Nanobody design against a ClpS core domain

The surface covered by the nanobody in this study consisted of a polar loop and neighboring helical stretches that mix hydrophobic with polar side chains. It belongs to a ClpS core domain-containing adaptor protein from Chamaesiphon. All structures and outcomes were computed rather than measured, so the effects on binding are predictions that no experiment has tested.

Target sequence: MSVETIEQRSTSRKLAPNYRVLLHNDDFNSMEHVVQVLMTNIPHMSETKAISVMMEAHQNEMALVIVCNQEHAEHYCDVLKSHGLTSTIEPAE

Starting nanobody sequence: DVQLQASGGGSVQAGGSLRLSCVASQNISRFSAVGWYRQVPGSQRERVALIYLDYASYAGSVEGRFTISRDNAKNSIYLQMNNLKPEDSAVYYCRAESSTAYWGQGTQVTVSS

Predicted starting complex, target first:
Amino acid sequence: MSVETIEQRSTSRKLAPNYRVLLHNDDFNSMEHVVQVLMTNIPHMSETKAISVMMEAHQNEMALVIVCNQEHAEHYCDVLKSHGLTSTIEPAE
Amino acid sequence: DVQLQASGGGSVQAGGSLRLSCVASQNISRFSAVGWYRQVPGSQRERVALIYLDYASYAGSVEGRFTISRDNAKNSIYLQMNNLKPEDSAVYYCRAESSTAYWGQGTQVTVSS
């Protein structure tokens, strides 16, 4: 049982294991398309952040999109794939 | 159709400099991304430098030595290459992208030790 401040922190500690949603580089999608899909479908994804994720994936073959619970990560991964992007998820440590 | 013509390659000793130019047949302001790539025979083409809108990115092996720029008024994309190393020897290709990507023919850079 959490105290009030600890309840908010305890709620965070009771979250299911987190997953990373990853974007992989591909040669088929325009960079503009990647940026627009990220901004439209990923919560709290600013234009500057979306550009950073896209450029990192292009340069390093892979970039972190978001960390969230497994159910949400699967959803975001599926949404990215439905727009033609290459995405995977993996457990966060 | 957009045509890109890369030039400015050549032979240079290690430590030297070259400036590559890429001239487009159409107004390059229409492209959200422009870049330079290089390829050594038998290897995949690799990204050297990229501009997306106002943001530039570089391969780690060239950061601090190479500078990409674009001049929309001259329909040109440039790569200033300083402190060249033998490992930089390759055919360099410019690329411009909007919904579709366009490639230049390439220009050879050879750096001798």

Residues are numbered sequentially along each chain, rather than by an antibody convention. On the target, the loop ran from N25 to S30 and included D26, D27 and F28. One helical stretch supplied M31, E32 and V35, and another supplied E47, T48, I51, S52, M54, M55, H58 and Q59.

The starting nanobody met this surface with its framework and its complementarity-determining regions (CDRs). In CDR2, L50, Y52 and Y55 lay against the target's methionines and their neighbors, while Y58 made a backbone hydrogen bond to target Q59. Framework residues Y37 and R47 hydrogen-bonded to target H58 and Q59, respectively, and E97 in CDR3 reached target S30 and M31. Each round made one or two changes to the nanobody and compared the result with the reference, the best design up to that point.

Round 1. S32N in CDR1 and Y58T in CDR2 were together expected to enhance affinity. Asparagine, like the serine before it, only grazed target E32. The threonine gave up the tyrosine's backbone hydrogen bond to target Q59 and made only faint contact with that residue and H58. Elsewhere, nanobody Y37 lost its hydrogen bond to target H58, but A33 settled against target M31, and R47 gained both close contact and a backbone hydrogen bond with target D27. The benefit may therefore have come from a small resettling of the interface, though neither change could be credited alone. Both were carried into the new reference.

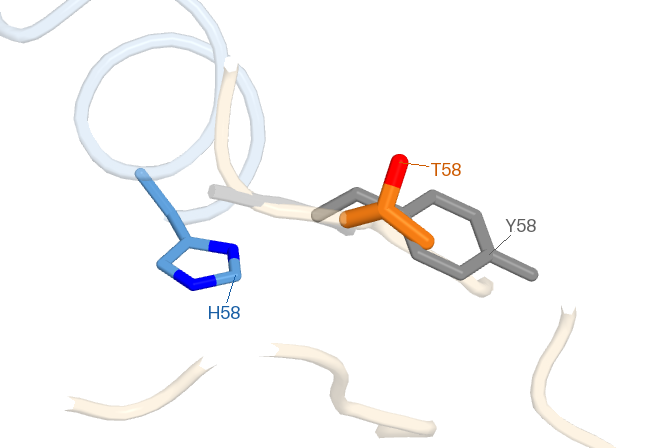
Y58T near target H58, with the old binder laid onto the new pose and, as in all close-ups, the old side chain gray, the new one orange and target residues blue. In every panel, a dashed line is a polar contact in that particular model; some don't hold up in repeat predictions, and the text doesn't count them.

Round 2. The predicted effect of N32V in CDR1 was strongly negative. The asparagine had been at the fringe of target E32, and with valine the complex could no longer be modeled reliably. A branched hydrocarbon offers nothing to a nearby carboxylate and may also have constrained the loop, although so light a contact hardly accounted for so large a loss. The reference kept N32.

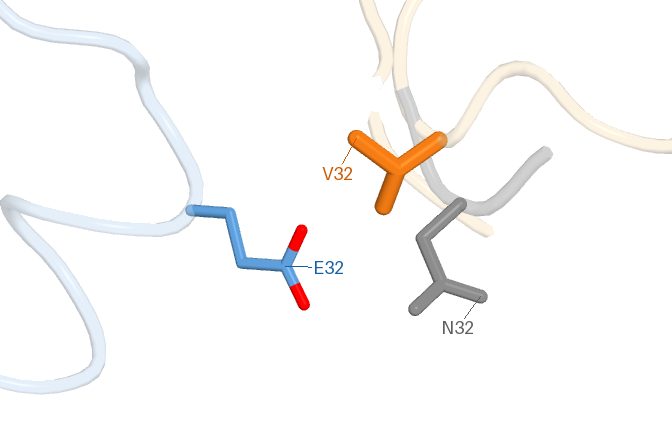
N32V beside target E32.

Round 3. A56L and S57L, adjacent changes in CDR2, were expected to hurt badly. A56 had just brushed target M55, whereas S57 had rested against that methionine and hydrogen-bonded to its backbone and to target H58. The double variant had no dependable binding arrangement. Leucine might seem a natural partner for methionine, but it lacks serine's hydroxyl and needs much more room. Lost hydrogen bonding and crowding were both plausible causes, and the pair was discarded without showing which position mattered more.

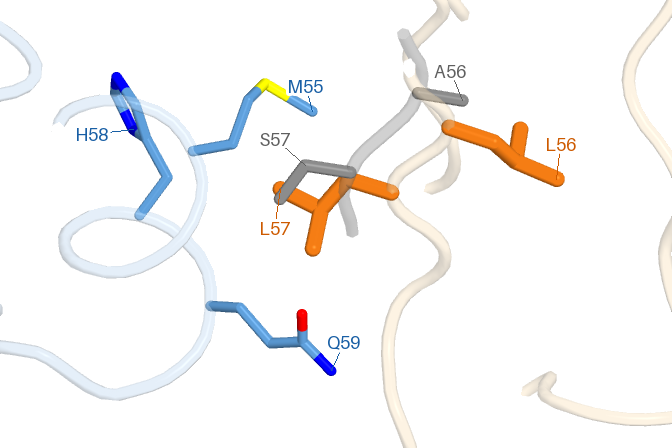
A56L and S57L with target M55, H58 and Q59.

Round 4. Y55Q in CDR2 was expected to leave affinity about the same. The tyrosine had leaned on target I51, and the glutamine lay against target M55 instead, while nanobody E97 picked up contact with target M31. An aromatic ring was apparently dispensable here, since a flexible polar side chain could find comparable contact along the same helix. With no clear gain, Y55 stayed in the reference.

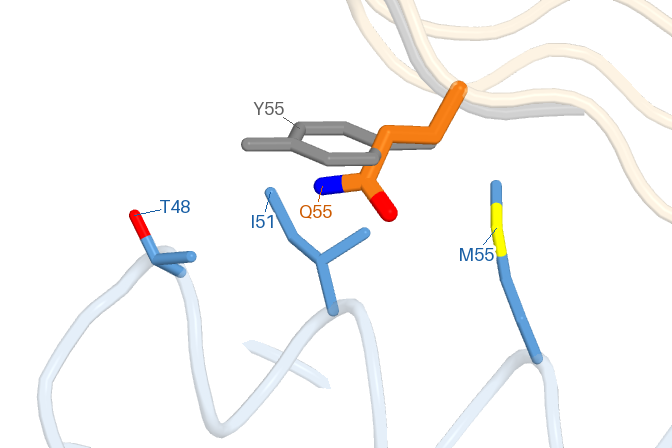
Y55Q with target T48, I51 and M55.

Round 5. T58I in CDR2 was expected to reduce affinity sharply. Threonine had only skimmed target H58 and Q59, yet the isoleucine variant could not be placed on the target with confidence. Both residues branch at the beta carbon, but isoleucine replaces the hydroxyl with hydrocarbon. The tyrosine and threonine tolerated here each had a hydroxyl, so some polarity may have been useful, although the contacts did not establish this. T58 was retained.

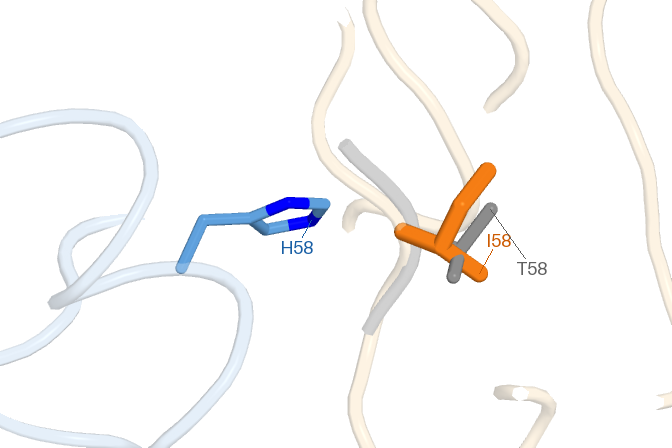
T58I near target H58, with the variant laid onto the earlier design's pose.

Round 6. For N32K in CDR1, the predicted effect was positive. Where asparagine had scarcely reached target E32, lysine formed a salt bridge with it, and nanobody E97 also gained contact with target M31. Lysine's long chain and terminal positive charge probably turned a near miss into a useful interaction. Set beside the valine of round 2, this suggested that the position tolerated small polar residues but did better with a charge complementary to the glutamate. K32 entered the reference.

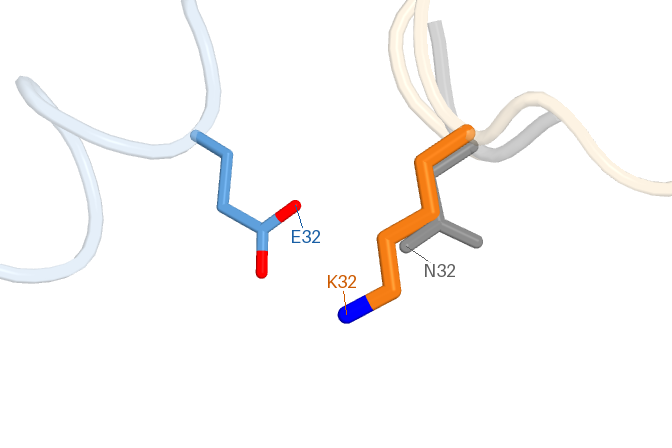
N32K beside target E32.

Round 7. A59N in CDR2 was expected to help. The alanine had been almost out of reach of target H58 and Q59, whereas the asparagine sat against H58. Nanobody R47 lost a contact with target M31 at the same time. No new hydrogen bond appeared, so the likeliest explanation was that a somewhat larger side chain filled space beside the histidine while remaining suited to its polar surroundings. This variant became the reference.

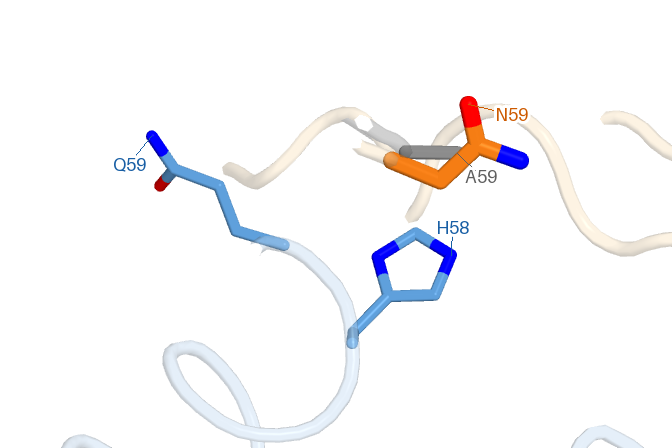
A59N with target H58 and Q59.

Round 8. The CDR2 change Y55R was expected to enhance affinity. In the current reference, the tyrosine lay across target I51 and M55. Arginine preserved both contacts and added a hydrogen bond to target S52, and nanobody R47 regained its contact with target M31. Arginine combines a hydrocarbon stem that can cover nonpolar residues with a tip that donates hydrogen bonds. It seemed to suit this mixed patch better than tyrosine or the shorter glutamine of round 4, neither of which had bonded to S52. R55 was carried forward.

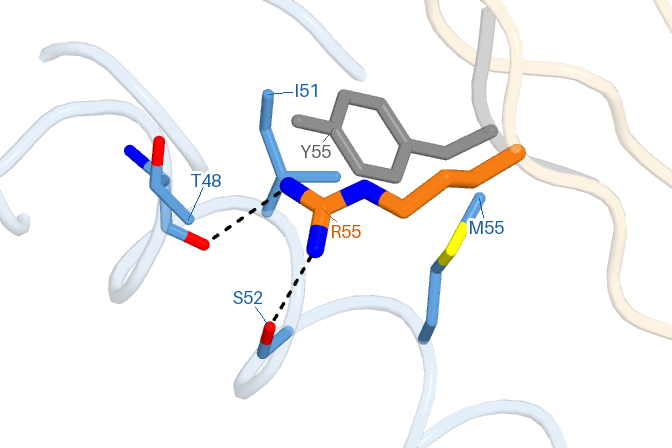
Y55R with target T48, I51, S52 and M55.

Round 9. A33G in CDR1 had a positive predicted effect. The alanine had rested on target M31, which the glycine hardly reached, and nanobody R47 again lost its contact with that methionine. The contacts alone thus did not explain the gain. Removing the methyl group may have eased a tight fit or allowed the loop a more comfortable backbone conformation. The reference now included G33.

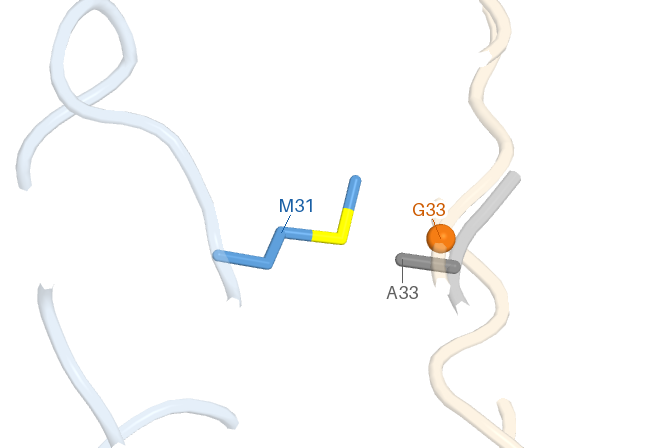
A33G next to target M31.

Round 10. Y52H in CDR2 was expected to hurt severely. The tyrosine had been nestled among target M31, E32, V35, I51 and M54, spanning the two helical stretches, and with histidine no reliable complex emerged. Histidine is also aromatic, but its smaller, more polar ring was probably a poor fit for this largely hydrophobic patch. Y52 remained in place.

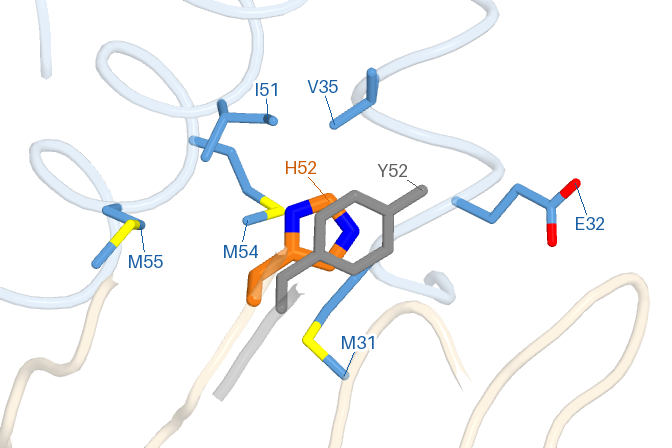
Y52H with target M31, E32, V35, I51, M54 and M55.

Round 11. At the same CDR2 position, Y52G was expected to reduce affinity greatly. Glycine left no side chain to cover target M31, V35, I51 and M54, and the binding geometry became uncertain. Unlike the methyl group removed in round 9, the tyrosine ring had served a broad surface, and its removal presumably left a gap at the heart of the interface. The change was dropped.

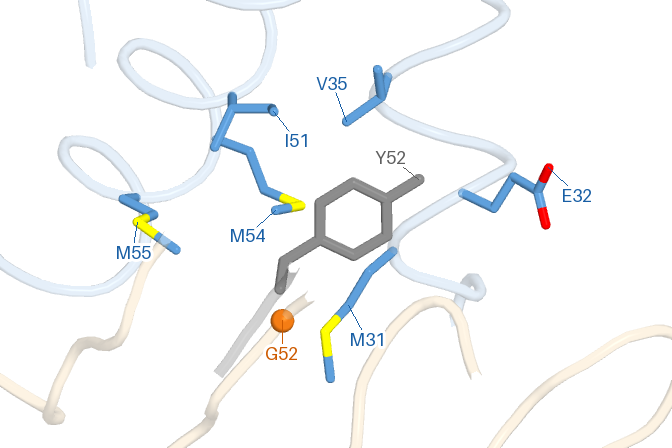
Y52G with target M31, E32, V35, I51, M54 and M55, the variant laid onto the earlier design's pose.

Round 12. With Y52K in CDR2, the predicted effect was strongly negative. Target E32 was among the tyrosine's neighbors and might have offered lysine a partner, but the variant found no well-defined position on the target. The other neighbors were hydrophobic, and a slender charged chain would probably cover them poorly while being costly to bury. The reference was unchanged.

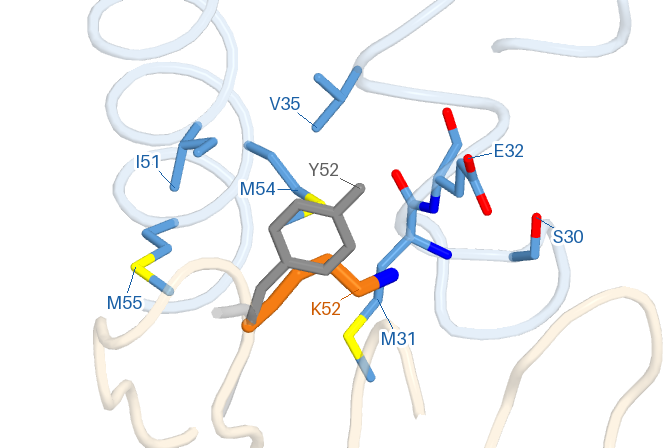
Y52K with target S30, M31, E32, V35, I51, M54 and M55, the variant laid onto the earlier design's pose.

Round 13. The nanobody change I51L, in CDR2, was expected to hurt. Isoleucine and leucine alike had only marginal contact with target M31, so the interface gave no direct explanation. Because this residue lies between L50 and Y52, moving its branch point may have disturbed the internal support for those neighbors. Isoleucine was kept.

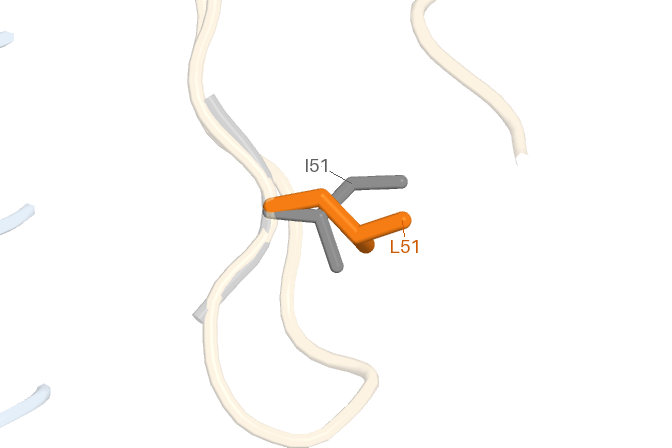
I51L, with no target residue close enough to be drawn.

Round 14. For S98T in CDR3, the predicted effect was essentially neutral. Both serine and threonine stayed at the margin of target E32. The change preserved the hydroxyl and added a methyl group that apparently neither gained a contact nor got in the way. It was not adopted.

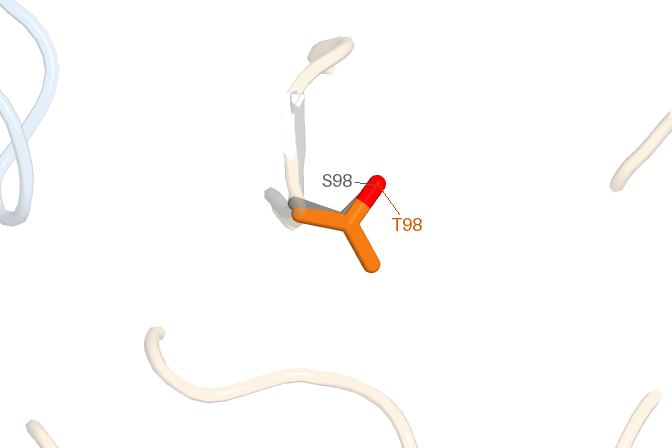
S98T, with no target residue near enough to be shown.

Round 15. L50I and N59H, both in CDR2, were together expected to make little difference. Isoleucine kept the leucine's contacts with target M31, M55 and H58. Histidine stayed against target H58, as asparagine had, and also reached target E61, to which it made a hydrogen bond. That bond brought no net advantage, perhaps because polar groups must shed water to pair up, or because the two changes offset each other. The reference retained L50 and N59.

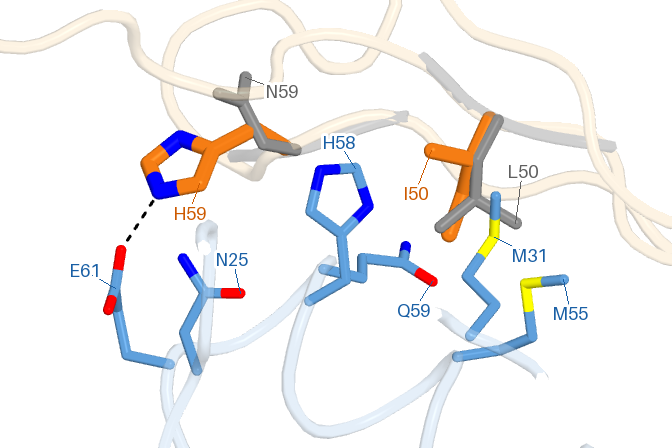
L50I and N59H with target N25, M31, M55, H58, Q59 and E61.

Round 16. The CDR2 pair Y52D and S57H was expected to reduce affinity substantially. The tyrosine had covered the hydrophobic patch around target M31 and I51, and the serine had hydrogen-bonded to target H58 and the M55 backbone. With both replaced, the modeled complex was unreliable. Aspartate would bring a negative charge among nonpolar residues and near target E32, while histidine might crowd the serine's site. Rounds 10 to 12 made the loss of tyrosine a sufficient explanation in principle, but the two effects were not separated. Neither change was kept.

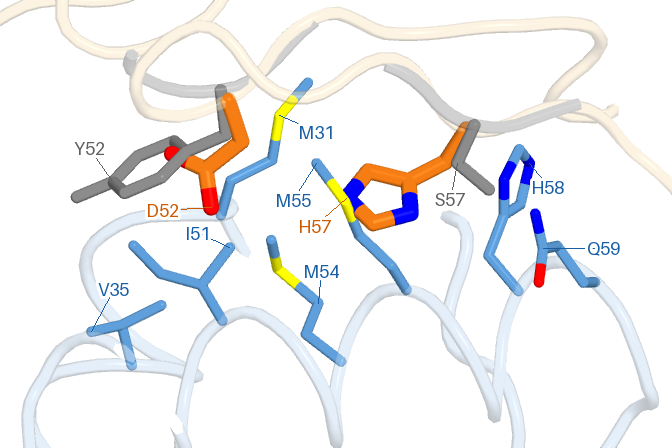
Y52D and S57H with target M31, V35, I51, M54, M55, H58 and Q59, the variant laid onto the earlier design's pose.

Round 17. Combining R55I with N59A in CDR2 was expected to hurt considerably. Isoleucine still lay against target I51 and M55 but could not make the arginine's hydrogen bond to S52. Alanine withdrew from target H58, leaving only slight contact with it and Q59. The pair thus removed the interactions gained in rounds 7 and 8, and both losses probably contributed, in unknown proportions. R55 and N59 stayed.

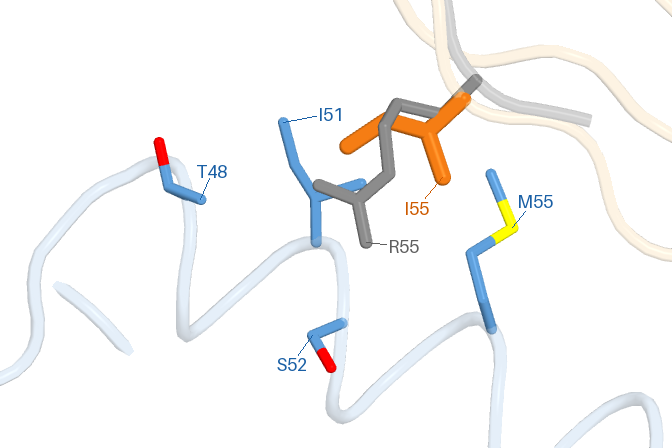
R55I with target T48, I51, S52 and M55.

Round 18. E97W in CDR3 had a large negative predicted effect. The glutamate had lain against target S30 and M31 and hydrogen-bonded to the M31 backbone. Tryptophan made no consistent contact with the target, and the nanobody shifted position. Backbone NH groups at the start of a helix are good partners for a carboxylate, and the bulky indole probably could neither take over that role nor fit the space. The reference kept E97.

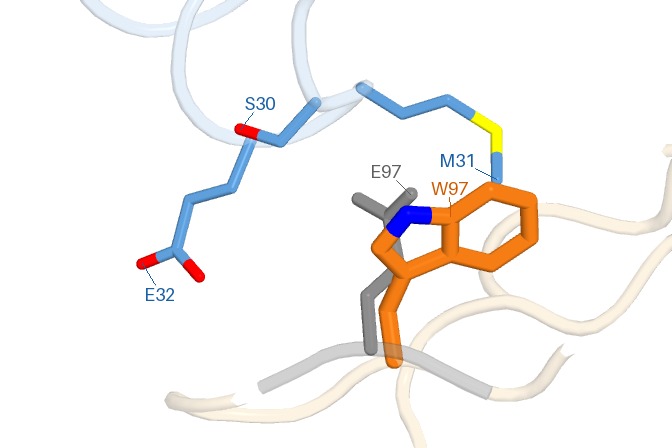
E97W with target S30, M31 and E32.

The best design overall was the reference established in round 9, which differed from the start by S32K, A33G, Y55R, Y58T and A59N. It was expected to bind far better than the starting nanobody, and its interface was modeled with confidence.

Final nanobody sequence: DVQLQASGGGSVQAGGSLRLSCVASQNISRFKGVGWYRQVPGSQRERVALIYLDRASTNGSVEGRFTISRDNAKNSIYLQMNNLKPEDSAVYYCRAESSTAYWGQGTQVTVSS

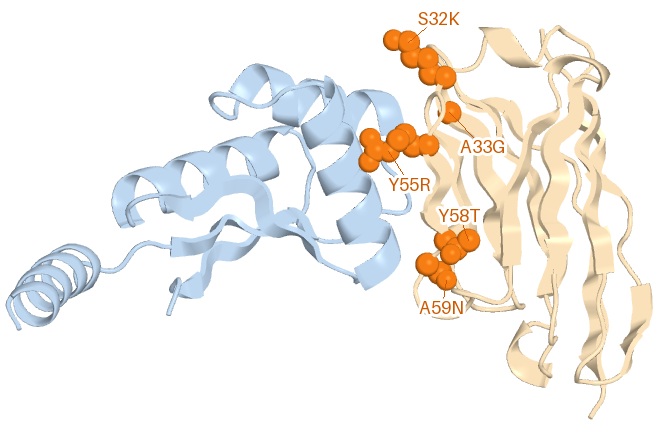
The whole final complex, with the target pale blue, the binder pale orange and the side chains that differ from the start shown as orange spheres.

For this target, the predictions favored a hydrophobic center surrounded by well-placed polar groups. At the center, nanobody Y52 supplied a large aromatic ring to the patch formed by target M31, V35, I51 and M54, while the aliphatic L50 covered target M31, M55 and H58. Around them, the favored side chains were lysine at 32 for target E32, arginine at 55 to lie along target I51 and M55 and reach S52, and a medium-sized polar residue at 59 against target H58. The small hydroxyl-bearing S57 and the acidic E97 both hydrogen-bonded to the target's backbone and appeared worth preserving, although S57 was never changed alone. Glycine at 33, isoleucine at 51 and threonine at 58 were retained with little direct contact.

The framework also contributed in the final model, though it was never varied. Nanobody Q44 rested on target F28, R47 formed a salt bridge with target D27 and hydrogen bonds involving D26, D27 and H58, and G60 paired backbone to backbone with target Q59.

The predictions argued against smaller or charged replacements for Y52, valine at 32, leucine at 51, isoleucine at 58, added bulk at 56 and 57 together, and tryptophan at 97. On the rim of this site, they favored polar side chains able to reach a particular partner over added hydrophobic surface.